The starting design was a 69-residue minibinder modelled against the bacterial endoribonuclease YbeY.

Target sequence: MSNTCVINYSVPVSLNFDTELFVNYLCTSLTITNSFFEFTFVSVPAICDMHRVQLNDASETDIITFNLTEAPLSTLSGLIGDIYICPDIANHHARELNHSLDIEIQTLITHGILHILGYDDQNVADKKLMFAKQDHLVANYQ

Starting binder sequence: MTSEEILKENAAQAVKSITRYYERHGLDISEDADAILAKVKEATMERDGKKVTYTFILKNGAVLQKIAQ

Modelled complex:
Amino acid sequence: MSNTCVINYSVPVSLNFDTELFVNYLCTSLTITNSFFEFTFVSVPAICDMHRVQLNDASETDIITFNLTEAPLSTLSGLIGDIYICPDIANHHARELNHSLDIEIQTLITHGILHILGYDDQNVADKKLMFAKQDHLVANYQ
Amino acid sequence: MTSEEILKENAAQAVKSITRYYERHGLDISEDADAILAKVKEATMERDGKKVTYTFILKNGAVLQKIAQ
């Protein structure tokens, strides 16, 4: 059993950290031993189109996470996630929050993986727990 | 796109993800993607806030869920 991470660049992104190494760190820290995570960096039009078509949401987003599960769980023994990140929107948010693009992308990668693990950010209590976990993981990587 | 087209596309993507998982882990693929997709009996979509859940019920009773958020 192993973890597989695939990183696709539909747009260029300039980061000062190794994305695959960061994902490996997350898997170790979260005790993930059997996974297939695919991350794709996409343009603003592409992620907005995906948000509108797939989630029926006209608002802007910097990340979309697709998690696949089977019930009853019989043949799938691992986690399957497809995560789309828009680096241009992430960069805008990083500037608003006064932190680096590196930190913002690491936060979004962590956010996507936590969603696949079943964390939820819709109500206040769940959001607080999820964001505390995100912040802890990103801080420990530094 | 219509609701039917969105559901069909999401079913196809879910099956593709399962196939890629099996291939990348060197696992035996008991069925190909077209055979799995042909088994989808029902497909539904439910929205809860910013979360959309696609549910695909197969002819054998198995349930695939794809969660977008």

The binder's third strand paired with a strand of YbeY, with backbone hydrogen bonds running from binder V63, Q65, I67 and Q69 to target A71, T69, N67 and T65. Its first helix lay across the target, from V53 and Q54 at one end to F36 and E38 toward the other. Binder R47 and V52 met target L55.

All structures and binding outcomes here came from computation, not measurement. Each mutant was compared with the baseline, meaning the best design up to that point.

## Positions 52 and 64

The first mutant changed V to Y at position 52 and L to T at position 64. These second- and third-strand residues had rested against target L55 and E70, respectively. Our calculations indicated that the pair strongly disfavored complex formation. The mutant could not be placed reliably. Tyrosine may have crowded L55, or threonine offered too little nonpolar surface.

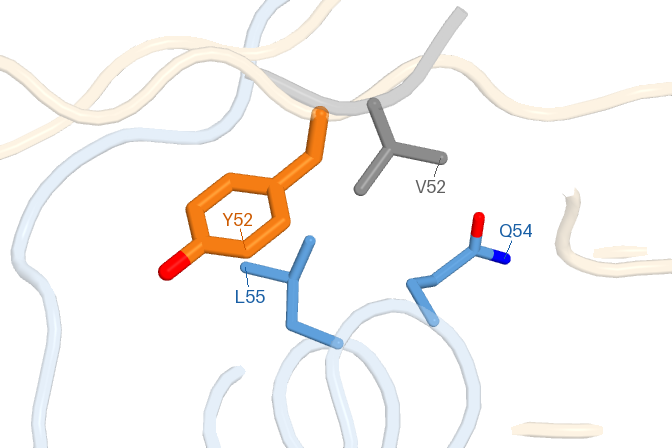
V to Y at position 52 near target Q54 and L55, with the old side chain gray, the new one orange and target residues blue. Here and below, any dashes link polar atoms that lie close in one sampled model; the description keeps to bonds found in a majority of the models.

## Position 22

Y to H at position 22 replaced a helix residue that only grazed target L76. Predicted binding held. H22 hydrogen-bonded to target E70, which binder I18 now also touched. An exposed hydrogen bond may gain little because it replaces bonds to water.

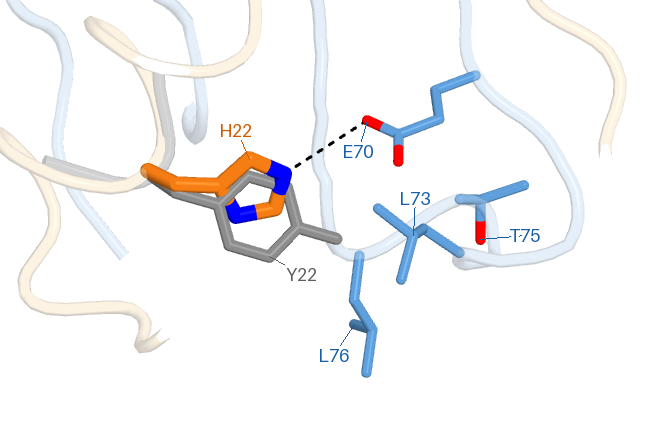
Y to H at position 22, with target E70, L73, T75 and L76.

## Positions 25 and 67

H to D at position 25 came with I to V at position 67. H25, in the helix, had hydrogen-bonded to the backbone of target S2 and S35, while I67 paired with target N67. Carrying both, the binder formed a weaker modelled interaction than the baseline.

V67 kept its pairing, but D25 had no lasting partner. Binder Y21, V63 and L64 also lost their links to target N34, A71 and E70. Either change could have loosened that end of the interface.

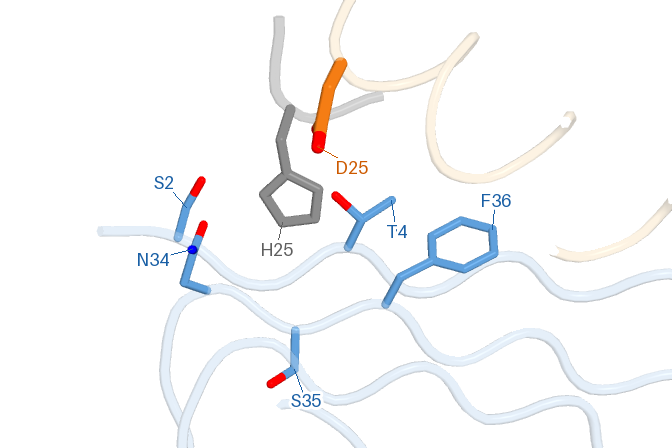
H to D at position 25, with target S2, N34 and S35.

## Positions 51 and 64

This mutant combined K to P at position 51 with L to R at position 64. K51, in the second strand, had brushed target Q122, and L64 had lain against target E70. With these changes, the predicted complex seemed far more loosely bound, and its geometry was uncertain. Proline lacks a backbone NH and may have disrupted the strand. Alternatively, position 64 may need a nonpolar side chain, since both polar replacements appeared in much poorer mutants.

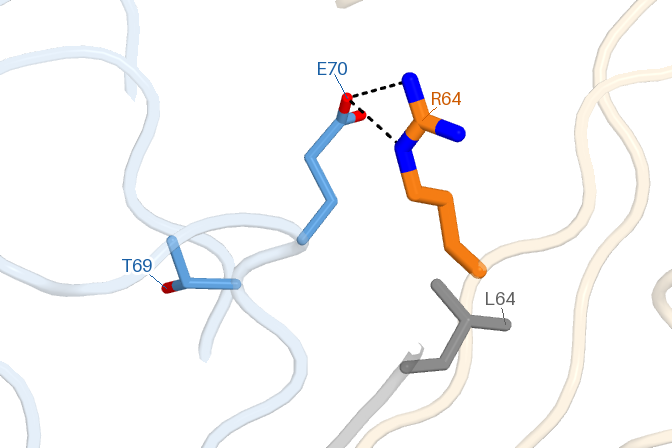
L to R at position 64, with target T69 and E70.

## Position 47

R to L at position 47 removed a first-strand arginine that hydrogen-bonded to the backbone of target L55 and leaned on N56. Binding held steady, per the model. L47 only skimmed those residues, while binder V63 settled against target A71. The arginine's hydrogen bond appeared dispensable.

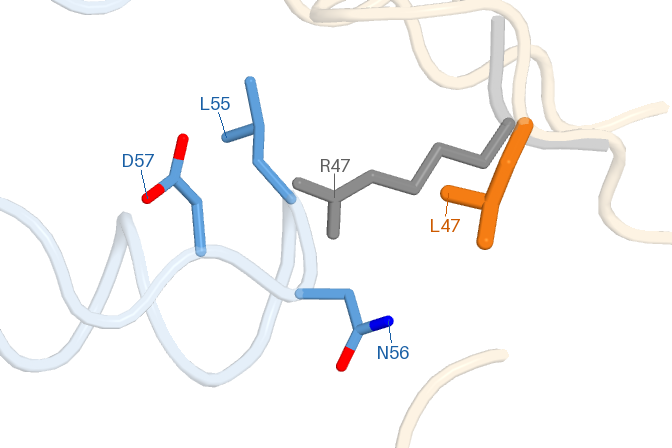
R to L at position 47, with target L55, N56 and D57.

## Positions 10 and 63

N to Q at position 10 accompanied V to I at position 63. N10, in the helix, had hydrogen-bonded to target Q54, and V63 had paired with target A71. The mutant brought no predicted gain or loss. Both interactions survived, and binder H25 added a hydrogen bond to target N34. Each change lengthened a side chain while preserving its chemistry, which probably explained the tolerance.

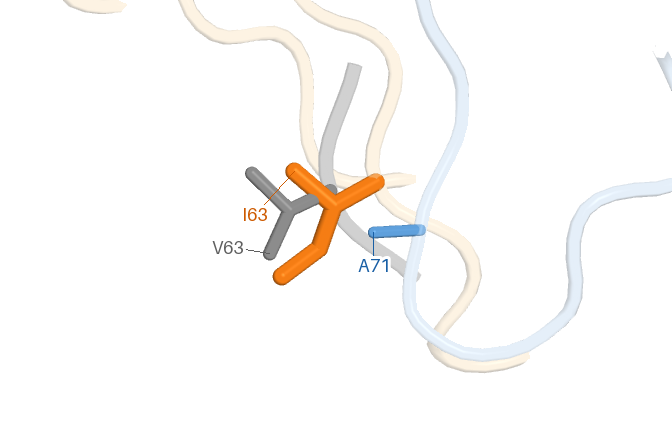
V to I at position 63, with target A71.

## Positions 22 and 68

Y to E at position 22 was paired with A to I at position 68. Y22 had been at the fringe of target L76, while A68, in the third strand, nestled against target L55 and F66. Our calculations indicated that these changes disfavored complex formation. No dependable arrangement emerged. Isoleucine may have overfilled the alanine's space, or glutamate may have been repelled by target E70.

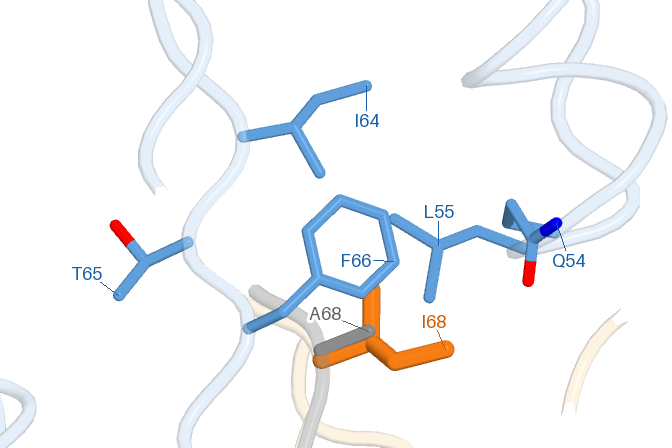
A to I at position 68, with target L55, T65 and F66.

## Positions 25 and 47

H to Q at position 25 and R to S at position 47 replaced residues that hydrogen-bonded to the target backbone, the first at S2 and S35 and the second at L55. Predicted binding with this pair held.

Q25 merely brushed target N34, and S47 made no persistent contact. Binder D48 and K50 lost their backbone hydrogen bonds to target Q122, though K50 now leaned on it and V63 on target A71. These peripheral hydrogen bonds seemed to contribute little.

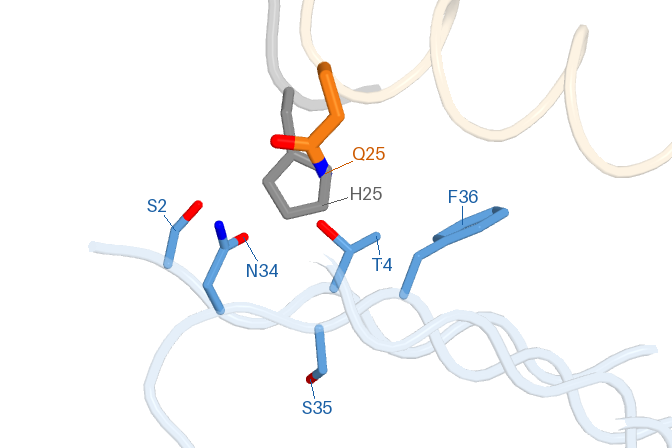
H to Q at position 25, with target S2, N34 and S35.

## Positions 21 and 69

Here the changes were Y to F at position 21 and Q to K at position 69. Y21, in the helix, had hydrogen-bonded to target N34 and lain against F36, G78 and I80. The terminal Q69 had paired with target T65 and both touched and hydrogen-bonded to H115.

Carrying these changes, the binder was predicted to interact more weakly than the baseline. Its placement was unresolved. Losing the tyrosine hydroxyl or the glutamine amide could each have been responsible.

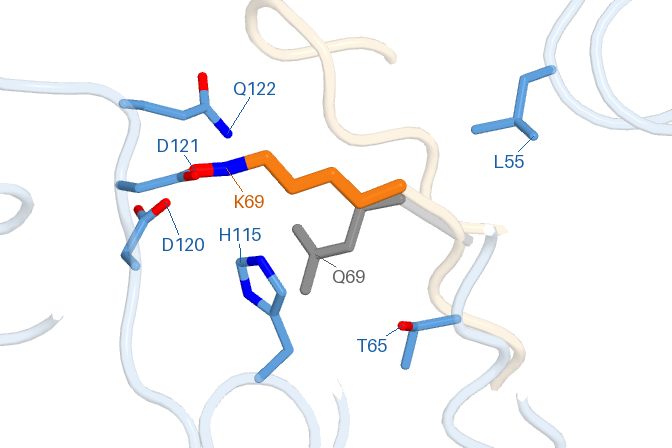
Q to K at position 69, with target T65, H115 and Q122.

## Positions 54 and 66

Y to V at position 54 came with K to A at position 66. Binder Y54, in the second strand, had hydrogen-bonded to the backbone of target Q54, and binder K66, in the third, had rested on target F66. With both changes, the modelled complex seemed more tightly bound, and this mutant became the baseline.

V54 made no regular contact, and A66 only grazed target N67 and L68. Binder Y21, R47 and Q69 lost hydrogen bonds to target N34, L55 and H115. However, binder I6 gained contact with target N56, and E9 with V53 and Q54. Removing bulk may have let the helix settle, though neither change was tested alone.

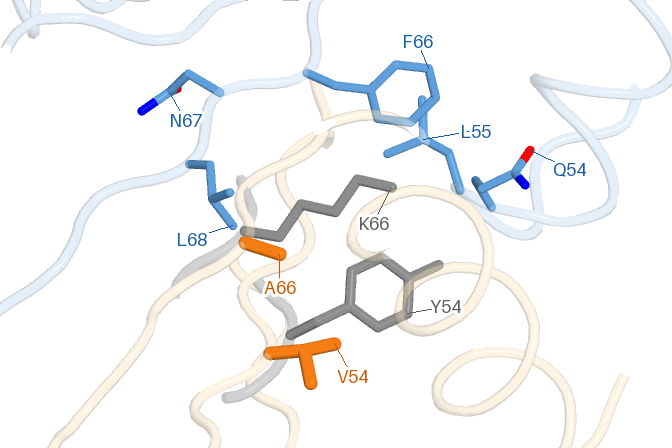
Y to V at position 54 and K to A at position 66, with target Q54, F66, N67 and L68.

## Position 69

Q to T at position 69 shortened the residue that still paired with target T65 and lay against H115. Binding dropped sharply, per the model, and no trustworthy pose remained. Together with the lysine mutant, this suggested that glutamine's reach and neutral amide both suited the spot beside H115.

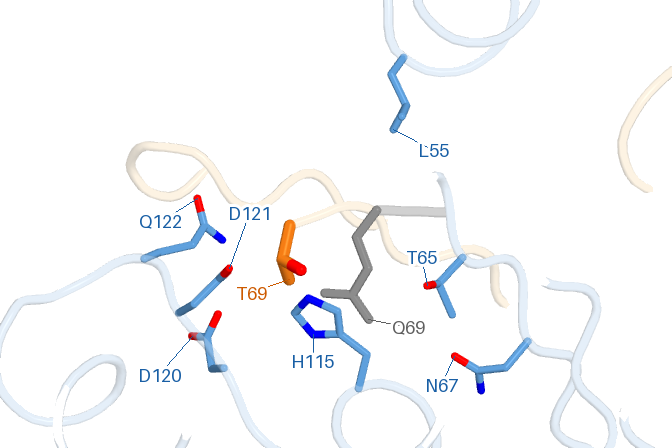
Q to T at position 69, laid onto the baseline's pose, with target T65 and H115.

## Positions 13 and 27

Q to D at position 13 accompanied L to Y at position 27. Q13, in the helix, had touched target F66 and hydrogen-bonded to Y84, while L27, in a loop, brushed target T75. The mutant was predicted to bind worse and was dropped.

D13 kept F66 but lost Y84, and Y27 found no stable partner. The binder shifted, gaining contacts with target E70 and H115 while M1, I6 and E9 left target V53 and N56. A short, acidic side chain near target D82 was a plausible cause.

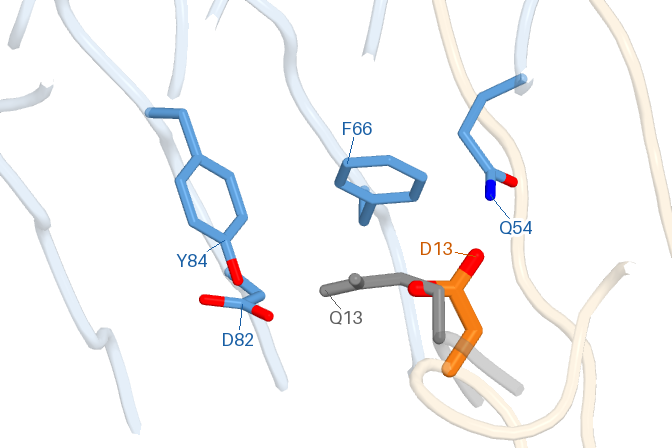
Q to D at position 13, with target F66, D82 and Y84.

## Positions 20 and 52

This mutant changed R to Q at position 20 and V to A at position 52. R20, in the helix, had lain against target F36 and formed a salt bridge with E38, and V52 had touched target L55. Our calculations indicated that the pair strongly disfavored complex formation. The pose was too uncertain to interpret, but losing either the positive charge or the nonpolar cover for L55 could have mattered.

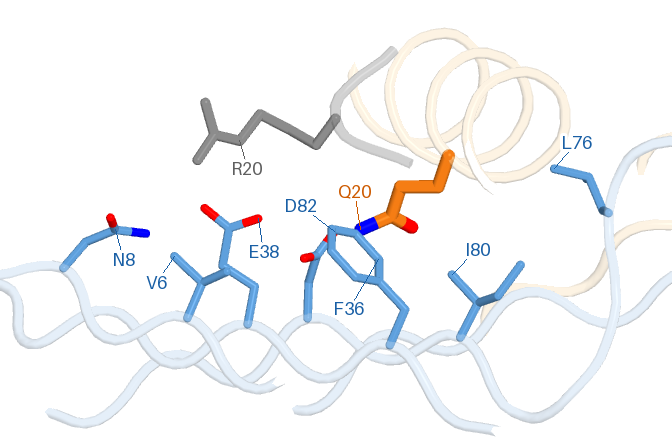
R to Q at position 20, laid onto the baseline's pose, with target F36, E38 and I80.

## Positions 1 and 47

M to K at position 1 came with R to K at position 47. M1 had rested on target V53, and R47 by now only skimmed target N56. Predicted binding worsened.

K47 formed a salt bridge with target D57, but K1 lost V53. The binder moved, gaining contacts with target E38, A71 and L73 and losing others with F36, Q54 and S77. Since position 47 had tolerated other changes, the lost methionine was the likelier, though unproven, cause.

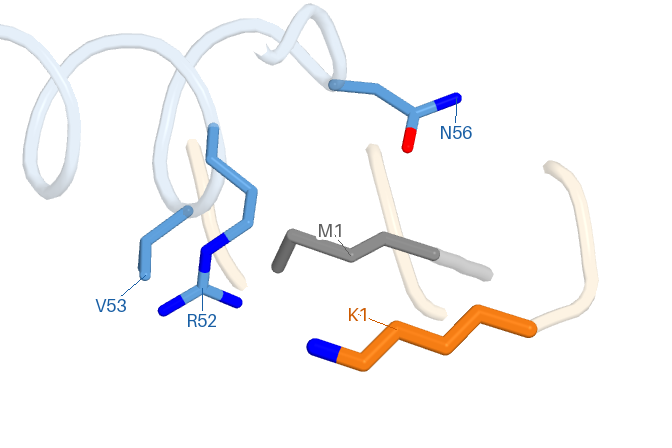
M to K at position 1, with target R52, V53 and N56.

## Positions 9 and 52

E to K at position 9 was combined with V to L at position 52. E9, in the helix, had touched target V53 and Q54, with a backbone hydrogen bond to the latter, and V52 had met target L55. Carrying both, the binder formed a weaker computed interaction than the baseline.

K9 kept only V53, while L52 still reached L55. Binder Y22 and L64 lost contact with target T75 and L68. The charge reversal or the larger leucine may have unsettled the fit.

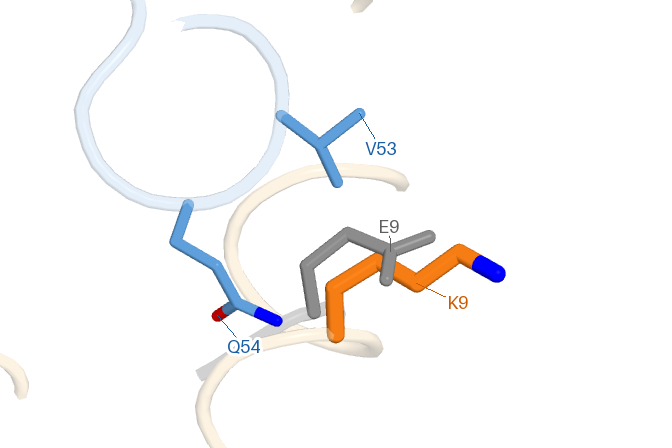
E to K at position 9, with target V53 and Q54.

## Position 17

S to A at position 17 removed a helix hydroxyl that hydrogen-bonded to target D82. With this change, the predicted complex seemed far more tightly bound, and the mutant became the baseline.

A17 sat against target L68 and the pose shifted. Binder N10 traded a hydrogen bond to the backbone of target Q54 for another to the same residue, and Q13 gained Q54 and L68. Binder M1 and I6 left target V53 and N56. Alanine favors helices and is easier to bury against leucine than serine is, which probably outweighed the lost bond.

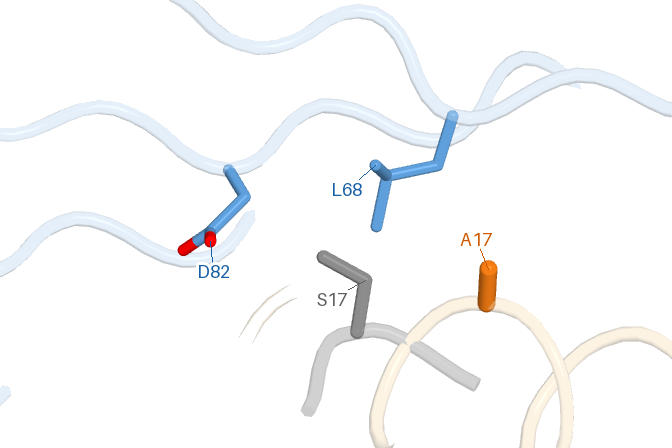
S to A at position 17, with target L68 and D82.

## Position 50

K to R at position 50 altered a loop residue in glancing contact with target L55 and Q122. Binding held steady, per the model. R50 also brushed target D121, but swapping one positive side chain for another at the rim apparently mattered little.

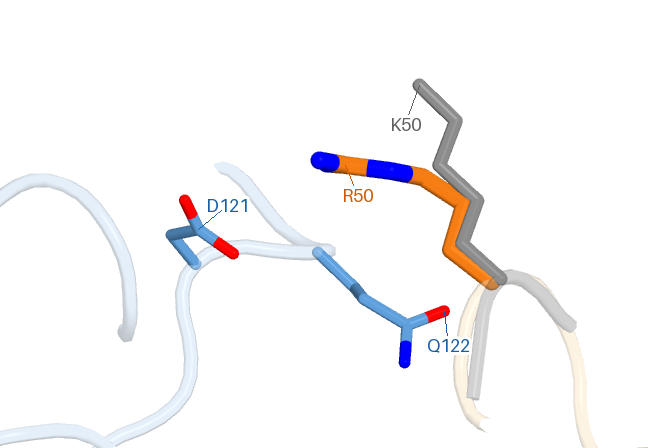
K to R at position 50, with target D121 and Q122.

## Positions 46 and 56

E to S at position 46 and F to Y at position 56 changed residues in the first and second strands that had no consistent target contact. The mutant showed no predicted gain or loss. Binder K50 gained a backbone hydrogen bond to target Q122, but both new side chains stayed off the interface, which likely explained the result.

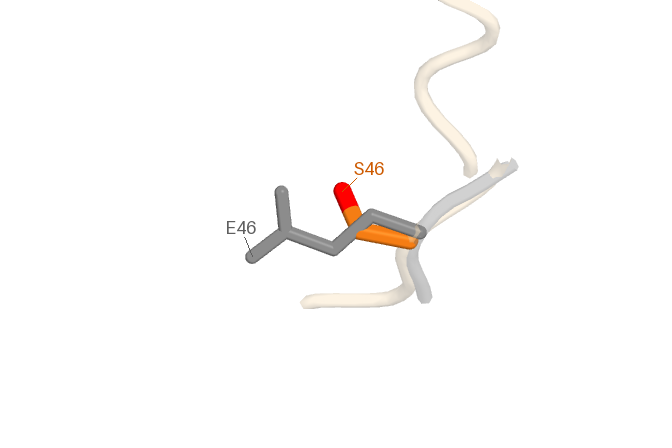
E to S at position 46, with no target residue close enough to draw.

## The resulting design

The best design carried S to A at position 17, Y to V at position 54 and K to A at position 66. It was predicted to bind far better than the starting design, with a confidently modelled interface.

Final binder sequence: MTSEEILKENAAQAVKAITRYYERHGLDISEDADAILAKVKEATMERDGKKVTVTFILKNGAVLQAIAQ

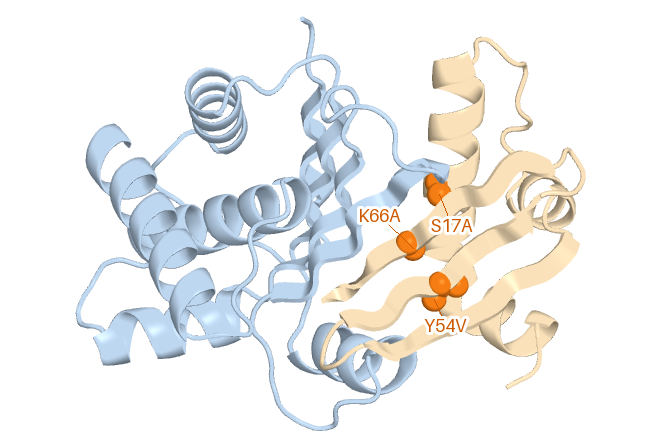
The final complex, with the target pale blue, the binder pale orange and the changed side chains as orange spheres.

## What YbeY wants from a binder

The predictions favored a strand paired with the target from T65 to A71, ending in Q69 against target H115. Threonine there was very costly. Binder V52 and A68 covered target L55, and L64 lay against target E70. Mutants replacing these residues all fared worse, although each carried a second change.

Along the helix, the clearest preference was for small, nonpolar A17 against target L68. Around it, binder E9, N10 and Q13 hydrogen-bonded to target Q54, and Q13 also reached D82 and Y84. Binder K16 supplied a positive charge to target E38 and D82, R20 lay against F36 and I80, and Y21 and H25 met E70. Smaller residues at binder positions 54 and 66 were favored as a pair, while positions 47 and 50 allowed some variety.

The models argued against serine at position 17 and, more tentatively, against acidic residues at positions 13, 22 and 25, bulk at 68 and polar residues at 64. Close fit appeared to matter more than extra hydrogen bonds or salt bridges at the rim.